Designing a nanobody against a transposase IS200-like protein

The target is a transposase IS200-like domain-containing protein from the PVC group.

Target sequence: MSRKPRIEYRGAVYHVMNRGDRGGKTCKDKLDYELFLSAMDEVCERTGWRLHAYVLLPNHFHWLLETPEANLVLGMKWFLGAYSQRFNARHGQRGHVFQGRYKAVVIESDSGAYFETVSTFPVLARA

Starting nanobody, numbered sequentially along the chain: QVQLVESGGGLVQAGGSLRLSCAASGSISSIYRMGWYRQAPGKQRELVATISDDGEITYADSVKGRFTISRDNAKNTVYLQMNSLKPEDTAVYYCRHIVQLGPAYLMYWGQGTQVTVSS

Predicted structure:
Amino acid sequence: MSRKPRIEYRGAVYHVMNRGDRGGKTCKDKLDYELFLSAMDEVCERTGWRLHAYVLLPNHFHWLLETPEANLVLGMKWFLGAYSQRFNARHGQRGHVFQGRYKAVVIESDSGAYFETVSTFPVLARA
Amino acid sequence: QVQLVESGGGLVQAGGSLRLSCAASGSISSIYRMGWYRQAPGKQRELVATISDDGEITYADSVKGRFTISRDNAKNTVYLQMNSLKPEDTAVYYCRHIVQLGPAYLMYWGQGTQVTVSS
């Protein structure tokens, strides 16, 4: 198996996405949403991440994420693990909550690419 | 689209008061959480206060007893009453809302309003 290396550098901005394992829900109710947001706050505190925008759906999420330090992989590992553990504990479940490989696309630093990305989030929310 | 517009910032002497407002406009199903954050020069943006749709309120320790968050649901507006202001409260204040649009939750920031507290 060959996974592409992640691009990491100081100040990088990404469009990050992952979805539930086999299309399953990652947030089943308001309390799951609160756990998800709490984990997002925690990873930002741990990593120095800046979340510029996001949309959270029951079975996937999208973030516009800035990494002032080159720590995308470290933070994502912590976040996906922490939330999965909490989700499974709350629901009495075991196994994968997310699909195994999240997507992270580097956004060019010019304001046009950033603006286009942010503009798509309301559309994604309606899908 | 949802837009958040802050107002009420300005220059005030230490010990004074200011009231910030943040009005949300656009197509909104409901607002899950409203909040205020601030960013002083050279520092990270930090939480000041939030108010959730169930009425739960959170304050940063540094502002407890001095700041009061409130909301007007009819106007989709959140307020921050800031009393007993100190020079260390000087910052750009941003409102942030988490809104519900259909099955999704989205986060929006305002553009910020400057608060300057002189000694």
């Amino acid at each position: 198996m060959s996974r592409k290396p992640r691009i990491e550098y100081r100040g990088a901005v990404y469009h990050v996405m992952n979805r539930g394992d086999r299309g399953g829900k990652t947030c089943k109710d308001k309390l799951d949403y609160e756990l998800f947001l709490s984990a997002m706050d925690e990873v930002c505190e741990r990593t120095g991440w800046r979340l510029h925008a996001y949309v959270l759906l029951p079975n996937h999420f999208h973030w516009l994420l800035e990494t002032p330090e080159a720590n995308l992989v470290l933070g994502m590992k912590w976040f996906l693990g922490a939330y999965s553990q909490r989700f499974n504990a709350r629901h009495g479940q075991r196994g994968h909550v997310f699909q195994g490989r999240y997507k992270a696309v580097v956004i060019e630093s010019d304001s046009g690419a950033y603006f286009e990305t942010v503009s798509t989030f309301p559309v994604l929310a309606r899908a | 689209q949802v837009q958040l517009v802050e107002s009420g910032g300005g220059l005030v002497q230490a010990g004074g008061s200011l009231r910030l407002s943040c009005a949300a406009s656009g197509s909104i199903s409901s607002i899950y959480r409203m909040g205020w954050y601030r960013q002083a020069p050279g520092k990270q943006r930090e939480l000041v206060a939030t108010i959730s749709d169930d009425g739960e309120i959170t304050y940063a320790d540094s502002v407890k007893g001095r700041f009061t968050i409130s909301r007007d649901n009819a106007k989709n507006t959140v307020y921050l009453q800031m009393n007993s202001l100190k020079p260390e409260d000087t910052a750009v204040y941003y409102c942030r809302h988490i809104v519900q649009l259909g099955p999704a939750y989205l986060m929006y920031w305002g553009q910020g309003t400057q608060v300057t507290v002189s000694s």

All structures and effects here come from comparing computed predictions, not from measurements.

What happens when the binder takes Leu101Gln, Ala104Tyr and Tyr105Trp in its CDR3 loop? Leu101 grazes target Pro122, Ala125 and Arg126, and Ala104 rests against target Leu57 and Ala125. Tyr105 meets target Tyr33 and shares a backbone hydrogen bond with target Leu56. The candidate is predicted to weaken binding greatly. It has no reliable placement, perhaps because the larger rings crowd the loop.

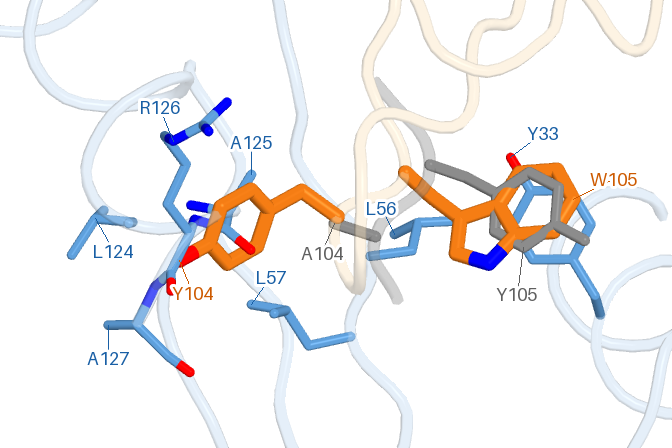
Tyr105Trp and Ala104Tyr overlaid on the earlier pose, with old side chains gray, new ones orange and target residues, including Tyr33, Leu57 and Ala125, blue. The close-ups each come from a single predicted structure, whose polar contacts are dashed; the text follows the consensus of the predictions, so the two can differ.

What does Tyr105Pro do alone? It replaces the residue that touches target Tyr33 and bonds to target Leu56. Predicted binding falls sharply, with no convincing bound arrangement. Proline lacks a backbone NH and restricts the chain, so it probably disrupts the backbone pairing.

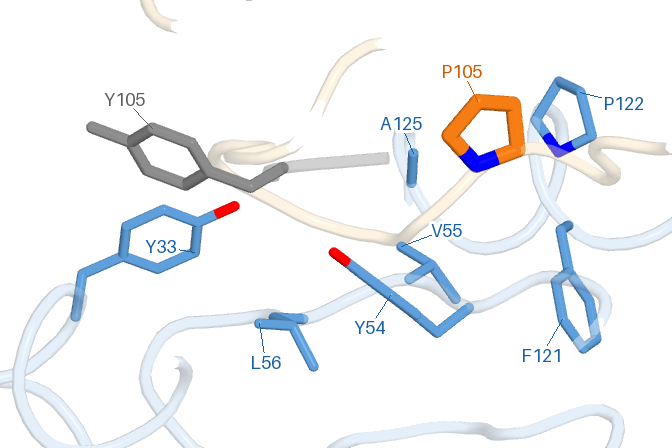
Tyr105Pro overlaid on the earlier pose, near target Tyr33 and Leu56.

How does Leu101Glu fare? The leucine lightly touches target Pro122, Ala125 and Arg126. The substitution is predicted to weaken binding. Glutamate finds no lasting partner, despite the nearby arginine, and binder Ala104 loses target Ala125, though binder Gln1 reaches target Val123. A charge may suit this partly nonpolar patch poorly.

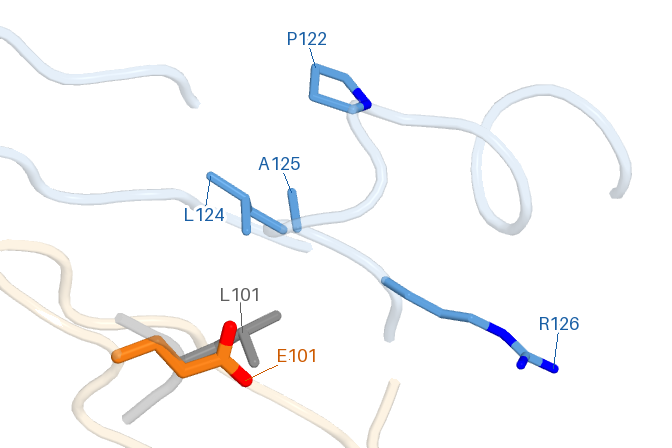
Leu101Glu beside target Pro122, Ala125 and Arg126.

What about Tyr105Leu? The tyrosine lies against target Tyr33, its backbone paired with target Leu56. This substitution is predicted to strengthen binding and is carried forward. Leucine keeps both contacts, and binder Arg33 gains a salt bridge to target Glu34. Nonpolar packing apparently serves here without the hydroxyl.

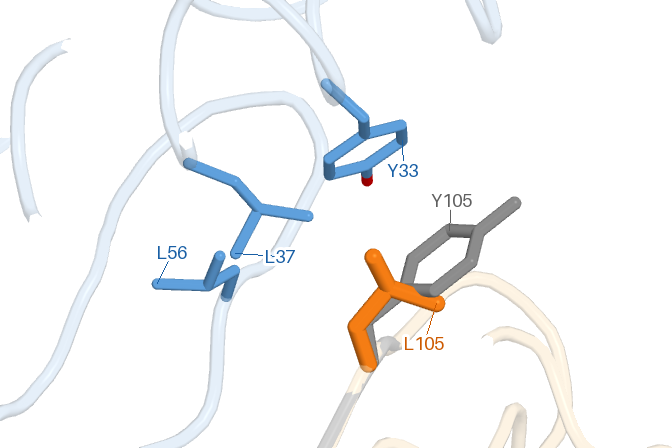
Tyr105Leu with target Tyr33, Leu37 and Leu56.

What follows from Tyr32Trp, Arg96Gln and Leu105Gln? Tyr32, in CDR1, contacts target Lys30, Glu34 and Leu37, hydrogen bonding to the glutamate. Arg96 brushes target Tyr54, and Leu105 holds target Tyr33 and Leu56. Much weaker binding is predicted, and the binder cannot be placed with confidence. Losing the hydroxyl at 32 or making 105 polar could each contribute.

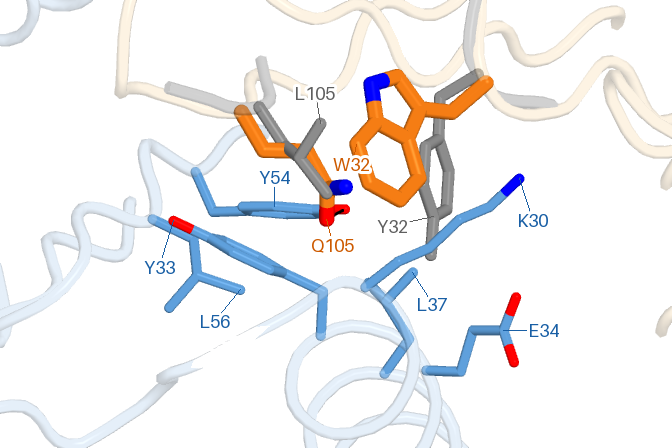
Leu105Gln and Tyr32Trp near target Lys30, Tyr33, Glu34 and Leu56.

How do Ser29Asp and Pro103Glu affect the binder? Ser29 has no stable target contact, while Pro103 touches target Pro58 and hydrogen bonds through its backbone to target Tyr33. The pair is predicted to strengthen binding and joins the best design so far. Glu103 keeps the same contacts and Asp29 adds none, so the contacts leave the gain unexplained.

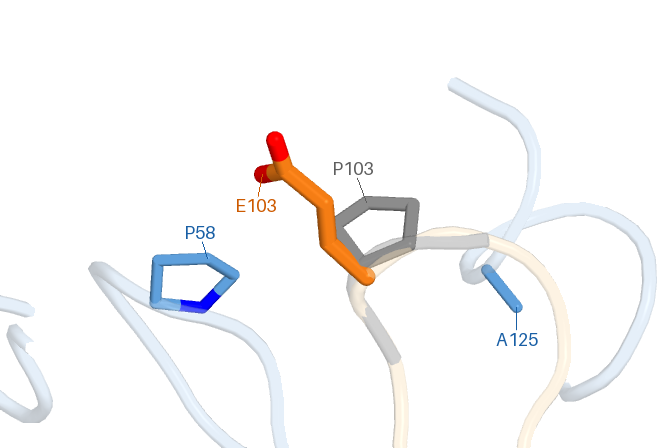
Pro103Glu near target Pro58 and Ala125.

What does Arg33Tyr change? This CDR1 arginine forms the salt bridge with target Glu34. Binding is predicted to weaken markedly. The new tyrosine leans on target Leu37 instead, and binder Tyr32 also loses its hold on target Glu34. New packing probably cannot repay the lost polar bonds.

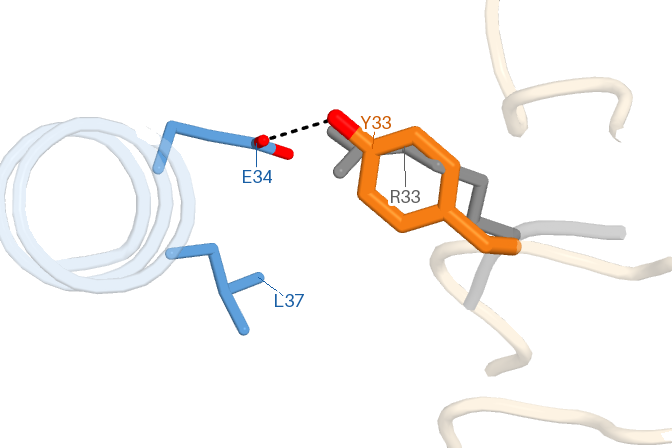
Binder Arg33Tyr beside target Glu34 and Leu37.

And Tyr32Gly, next door? The ring sits against target Lys30 and Glu34 and hydrogen bonds to the latter. The prediction is a large loss of binding. Glycine makes no lasting contact, and gains by binder Leu106, Met107 and Trp109 seem unable to replace the grip on this target helix.

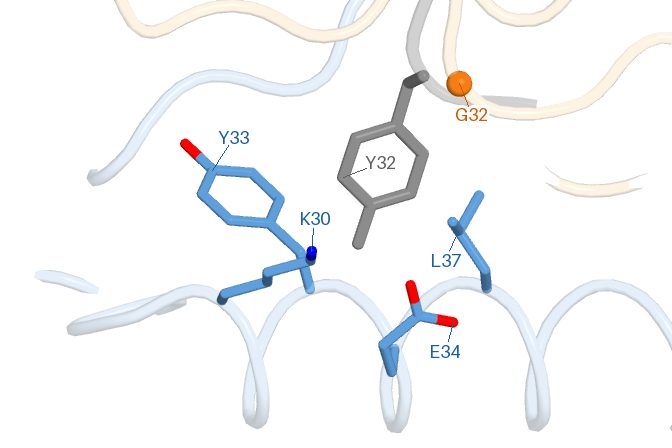
Tyr32Gly with target Lys30, Tyr33, Glu34 and Leu37.

What comes of Tyr32Ser, Asp53Asn and Leu105Arg? Tyr32 engages target Lys30 and Glu34, Asp53 in CDR2 forms a salt bridge with that lysine, and Leu105 meets target Tyr33 and Leu56. Together they are predicted to weaken binding severely. The binder sits differently, with Ser32 and Asn53 disengaged and Arg105 packing and pairing backbones with target Tyr54. Several anchors are probably lost at once.

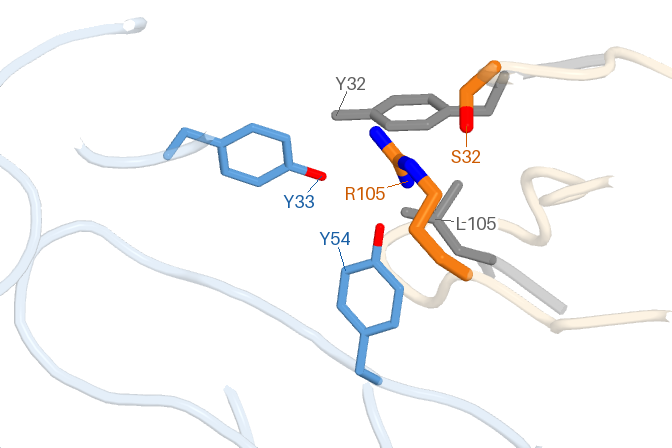
Leu105Arg and Tyr32Ser near target Tyr33 and Tyr54, with the old binder overlaid on the new pose.

How do Ser27Trp, Asp53Gln and Tyr108Trp compare? Ser27 and Tyr108 skim target Arg126 and Pro122 respectively, and Asp53 pairs with target Lys30. Modelled binding is far weaker. Each tryptophan now presses against its neighbor, but Gln53 hardly reaches the lysine, making the lost salt bridge a plausible cause.

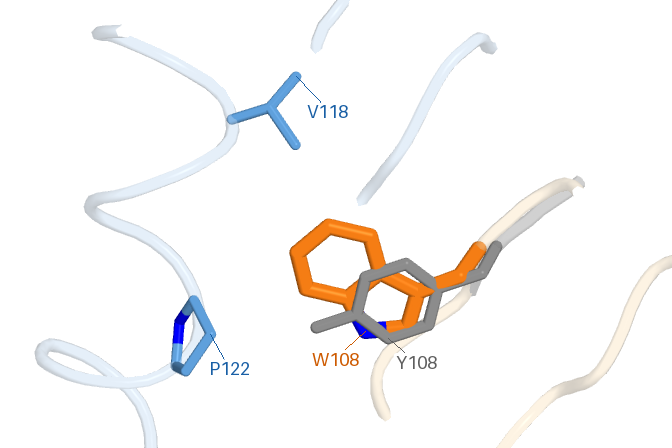
Tyr108Trp beside target Val118 and Pro122.

What is the effect of Ala104Val, Leu105Met and Leu106Ile? Ala104 touches target Leu57 and Ala125, Leu105 meets target Tyr33 and Leu56, and Leu106 covers target Val55, Phe121 and Pro122. The candidate is predicted to weaken binding substantially. Met105 keeps its partners, but Val104 loses target Ala125, Ile106 trades target Phe121 for Arg126, and binder Arg33 loses its salt bridge. Branching near the backbone may fit poorly here.

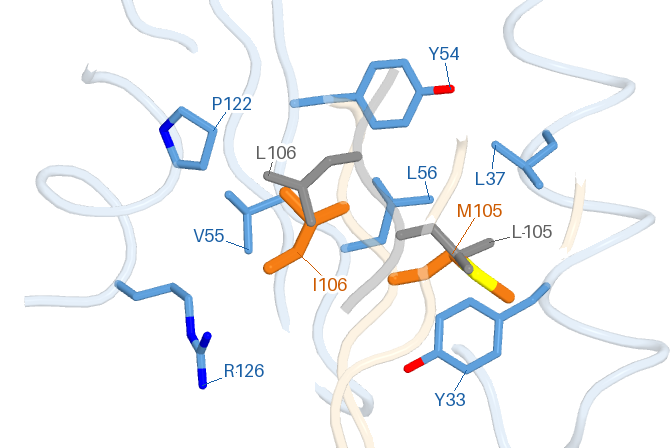
Leu106Ile and Leu105Met among target Tyr33, Val55, Leu56, Pro122 and Arg126.

Where does Tyr32Asn lead? Tyrosine supplies packing against target Lys30 and Glu34, plus a hydrogen bond. Predicted binding drops steeply. Asparagine only grazes those residues, suggesting that polarity is insufficient without the ring's reach.

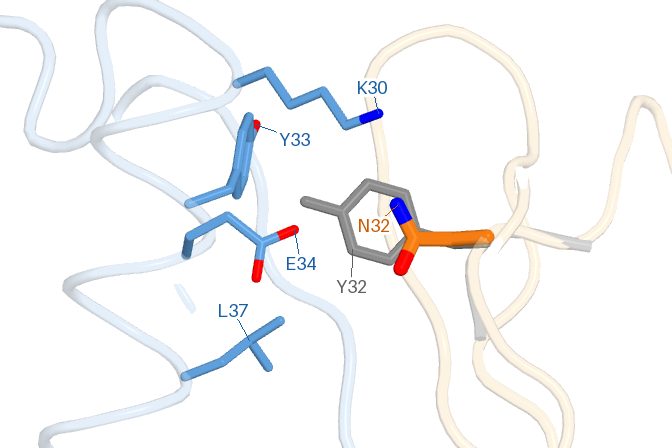
Tyr32Asn near target Lys30 and Glu34.

What happens with Leu101Tyr, Leu105Trp and Leu106Met? Leu101 rests on target Pro122 and Arg126, Leu105 engages target Tyr33 and Leu56, and Leu106 contacts target Val55, Phe121 and Pro122. This candidate is predicted to strengthen binding and becomes the best design so far. Tyr101 hydrogen bonds to target Arg126, Trp105 spans target Lys30, Tyr33 and Leu37 with its backbone bond intact, and Met106 retains only target Val55. Binder Arg96 gains a hydrogen bond to target Tyr54, while binder Arg33 loses its salt bridge. Broader packing and new bonds may outweigh the losses, though no substitution is isolated. Trp105 also appears in the first candidate, so its surroundings probably matter.

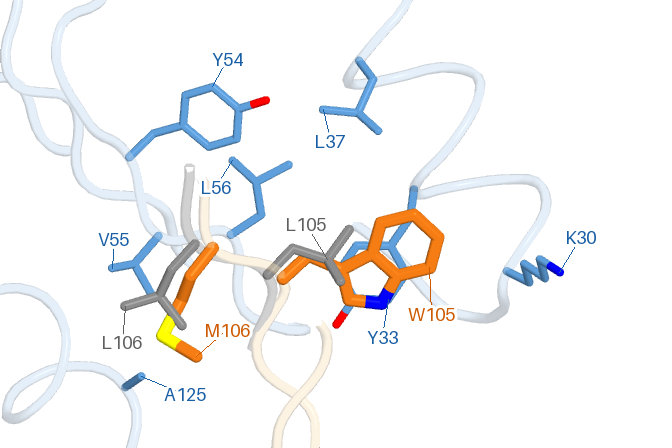
Leu105Trp and Leu106Met with target Lys30, Tyr33, Leu37 and Val55.

How does the binder respond to Arg96Lys, Tyr101Lys and Tyr108Arg? Arg96 and Tyr101 hydrogen bond to target Tyr54 and Arg126 respectively, and Tyr108 lies on target Pro122. The set is predicted to weaken binding greatly. None of the replacements holds a steady contact, and added positive charge near target Arg126 may be repelled.

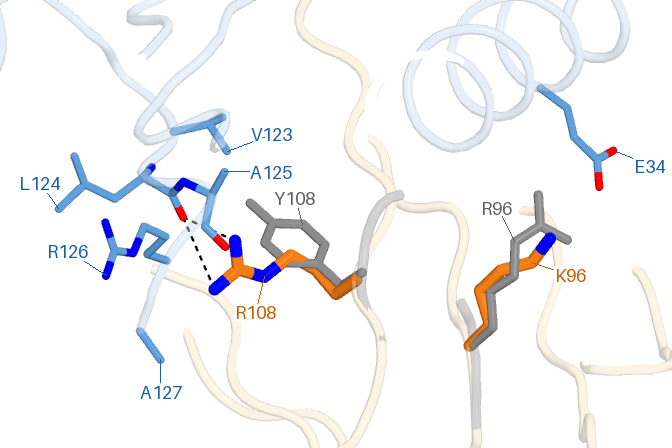
Tyr108Arg and Arg96Lys with target Glu34, Val123 and Arg126, the old binder overlaid on the new pose.

What do Ala104Ile and Trp105Val bring? Ala104 brushes target Val55, Leu56, Leu57 and Ala125, while Trp105 covers target Lys30, Tyr33 and Leu37. Computed binding is much weaker. Ile104 meets target Leu57 and Val105 meets target Tyr33 and Leu56, but binder Tyr32 and Arg96 lose their hydrogen bonds. Valine likely covers too little of the helix, and isoleucine may shift the loop.

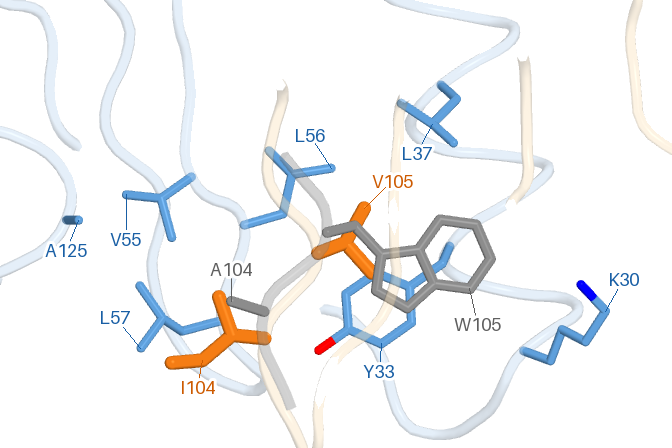
Trp105Val and Ala104Ile near target Lys30, Tyr33, Leu37 and Leu57.

What about Ile98Met with Trp105Leu? Both old residues touch target Leu37, and the tryptophan also reaches target Lys30 and Tyr33. A large weakening of binding is predicted. Met98 keeps its contact, but Leu105 packs only against target Tyr33, and binder Tyr32 loses target Leu37. Reduced helix coverage may be responsible, even though binder Arg33 regains its salt bridge.

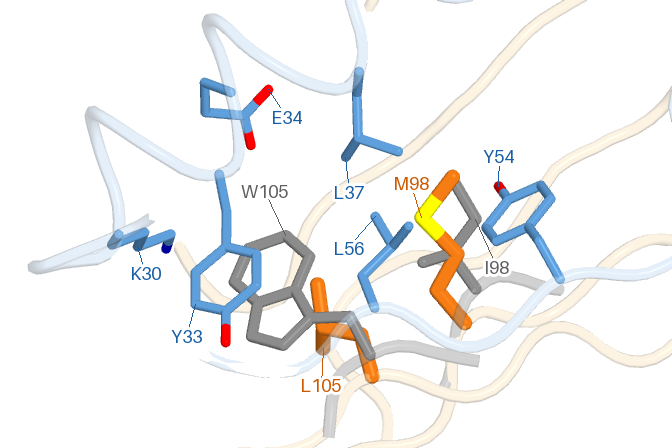
Trp105Leu and Ile98Met beside target Lys30, Tyr33 and Leu37.

What results from Tyr32Gly, Tyr101Phe and Glu103Asn? The tyrosines hydrogen bond to target Glu34 and Arg126 respectively, and Glu103 contacts target Tyr33 and Pro58. The candidate is predicted to weaken binding sharply. No dependable arrangement emerges. Tyr32Gly is already costly alone, and removing the hydroxyl at 101 may add to that.

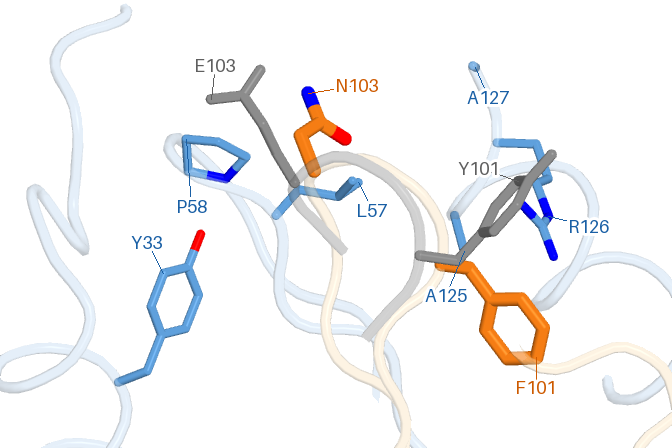
Glu103Asn and Tyr101Phe near target Tyr33, Pro58 and Arg126.

The best design overall carries Ser29Asp, Leu101Tyr, Pro103Glu, Tyr105Trp and Leu106Met. Its interface is confidently modelled, and it is predicted to bind far more strongly than the starting nanobody.

Final sequence: QVQLVESGGGLVQAGGSLRLSCAASGSIDSIYRMGWYRQAPGKQRELVATISDDGEITYADSVKGRFTISRDNAKNTVYLQMNSLKPEDTAVYYCRHIVQYGEAWMMYWGQGTQVTVSS

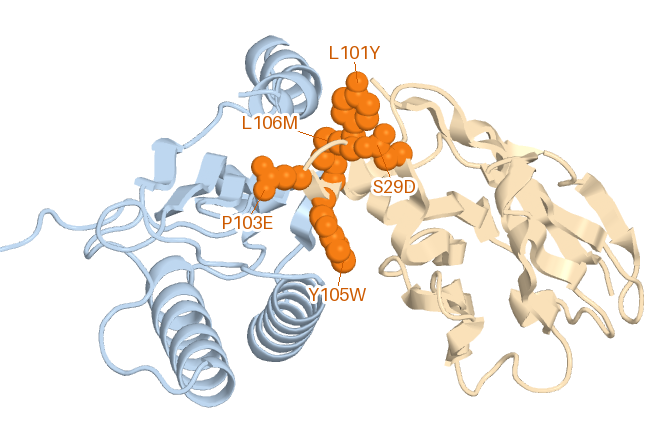
The whole final complex, with the target pale blue, the binder pale orange and the substituted side chains as orange spheres.

The predictions favor a binder whose CDR3 pairs backbones with the target strand, through position 105 to target Leu56 and Met107 to target Tyr54. Against the target helix bearing Lys30, Tyr33, Glu34 and Leu37, they favor tyrosine at binder position 32, aspartate at 53 and hydrophobic side chains at 98 and 105. Tryptophan does best at 105 when accompanied by Tyr101 and Met106. Binder Arg96 and Tyr101 supply hydrogen bonds, Tyr108 covers target Pro122, and acidic residues at 29 and 103 are favored as a pair.

The predictions argue against proline at 105, small residues at 32, glutamate at 101 and tyrosine in place of binder Arg33. Enlarging Ala104, neutralizing Asp53, putting glutamine or arginine at 105 and adding positive charge at 101 and 108 also look unfavorable, although that evidence comes only from combined substitutions.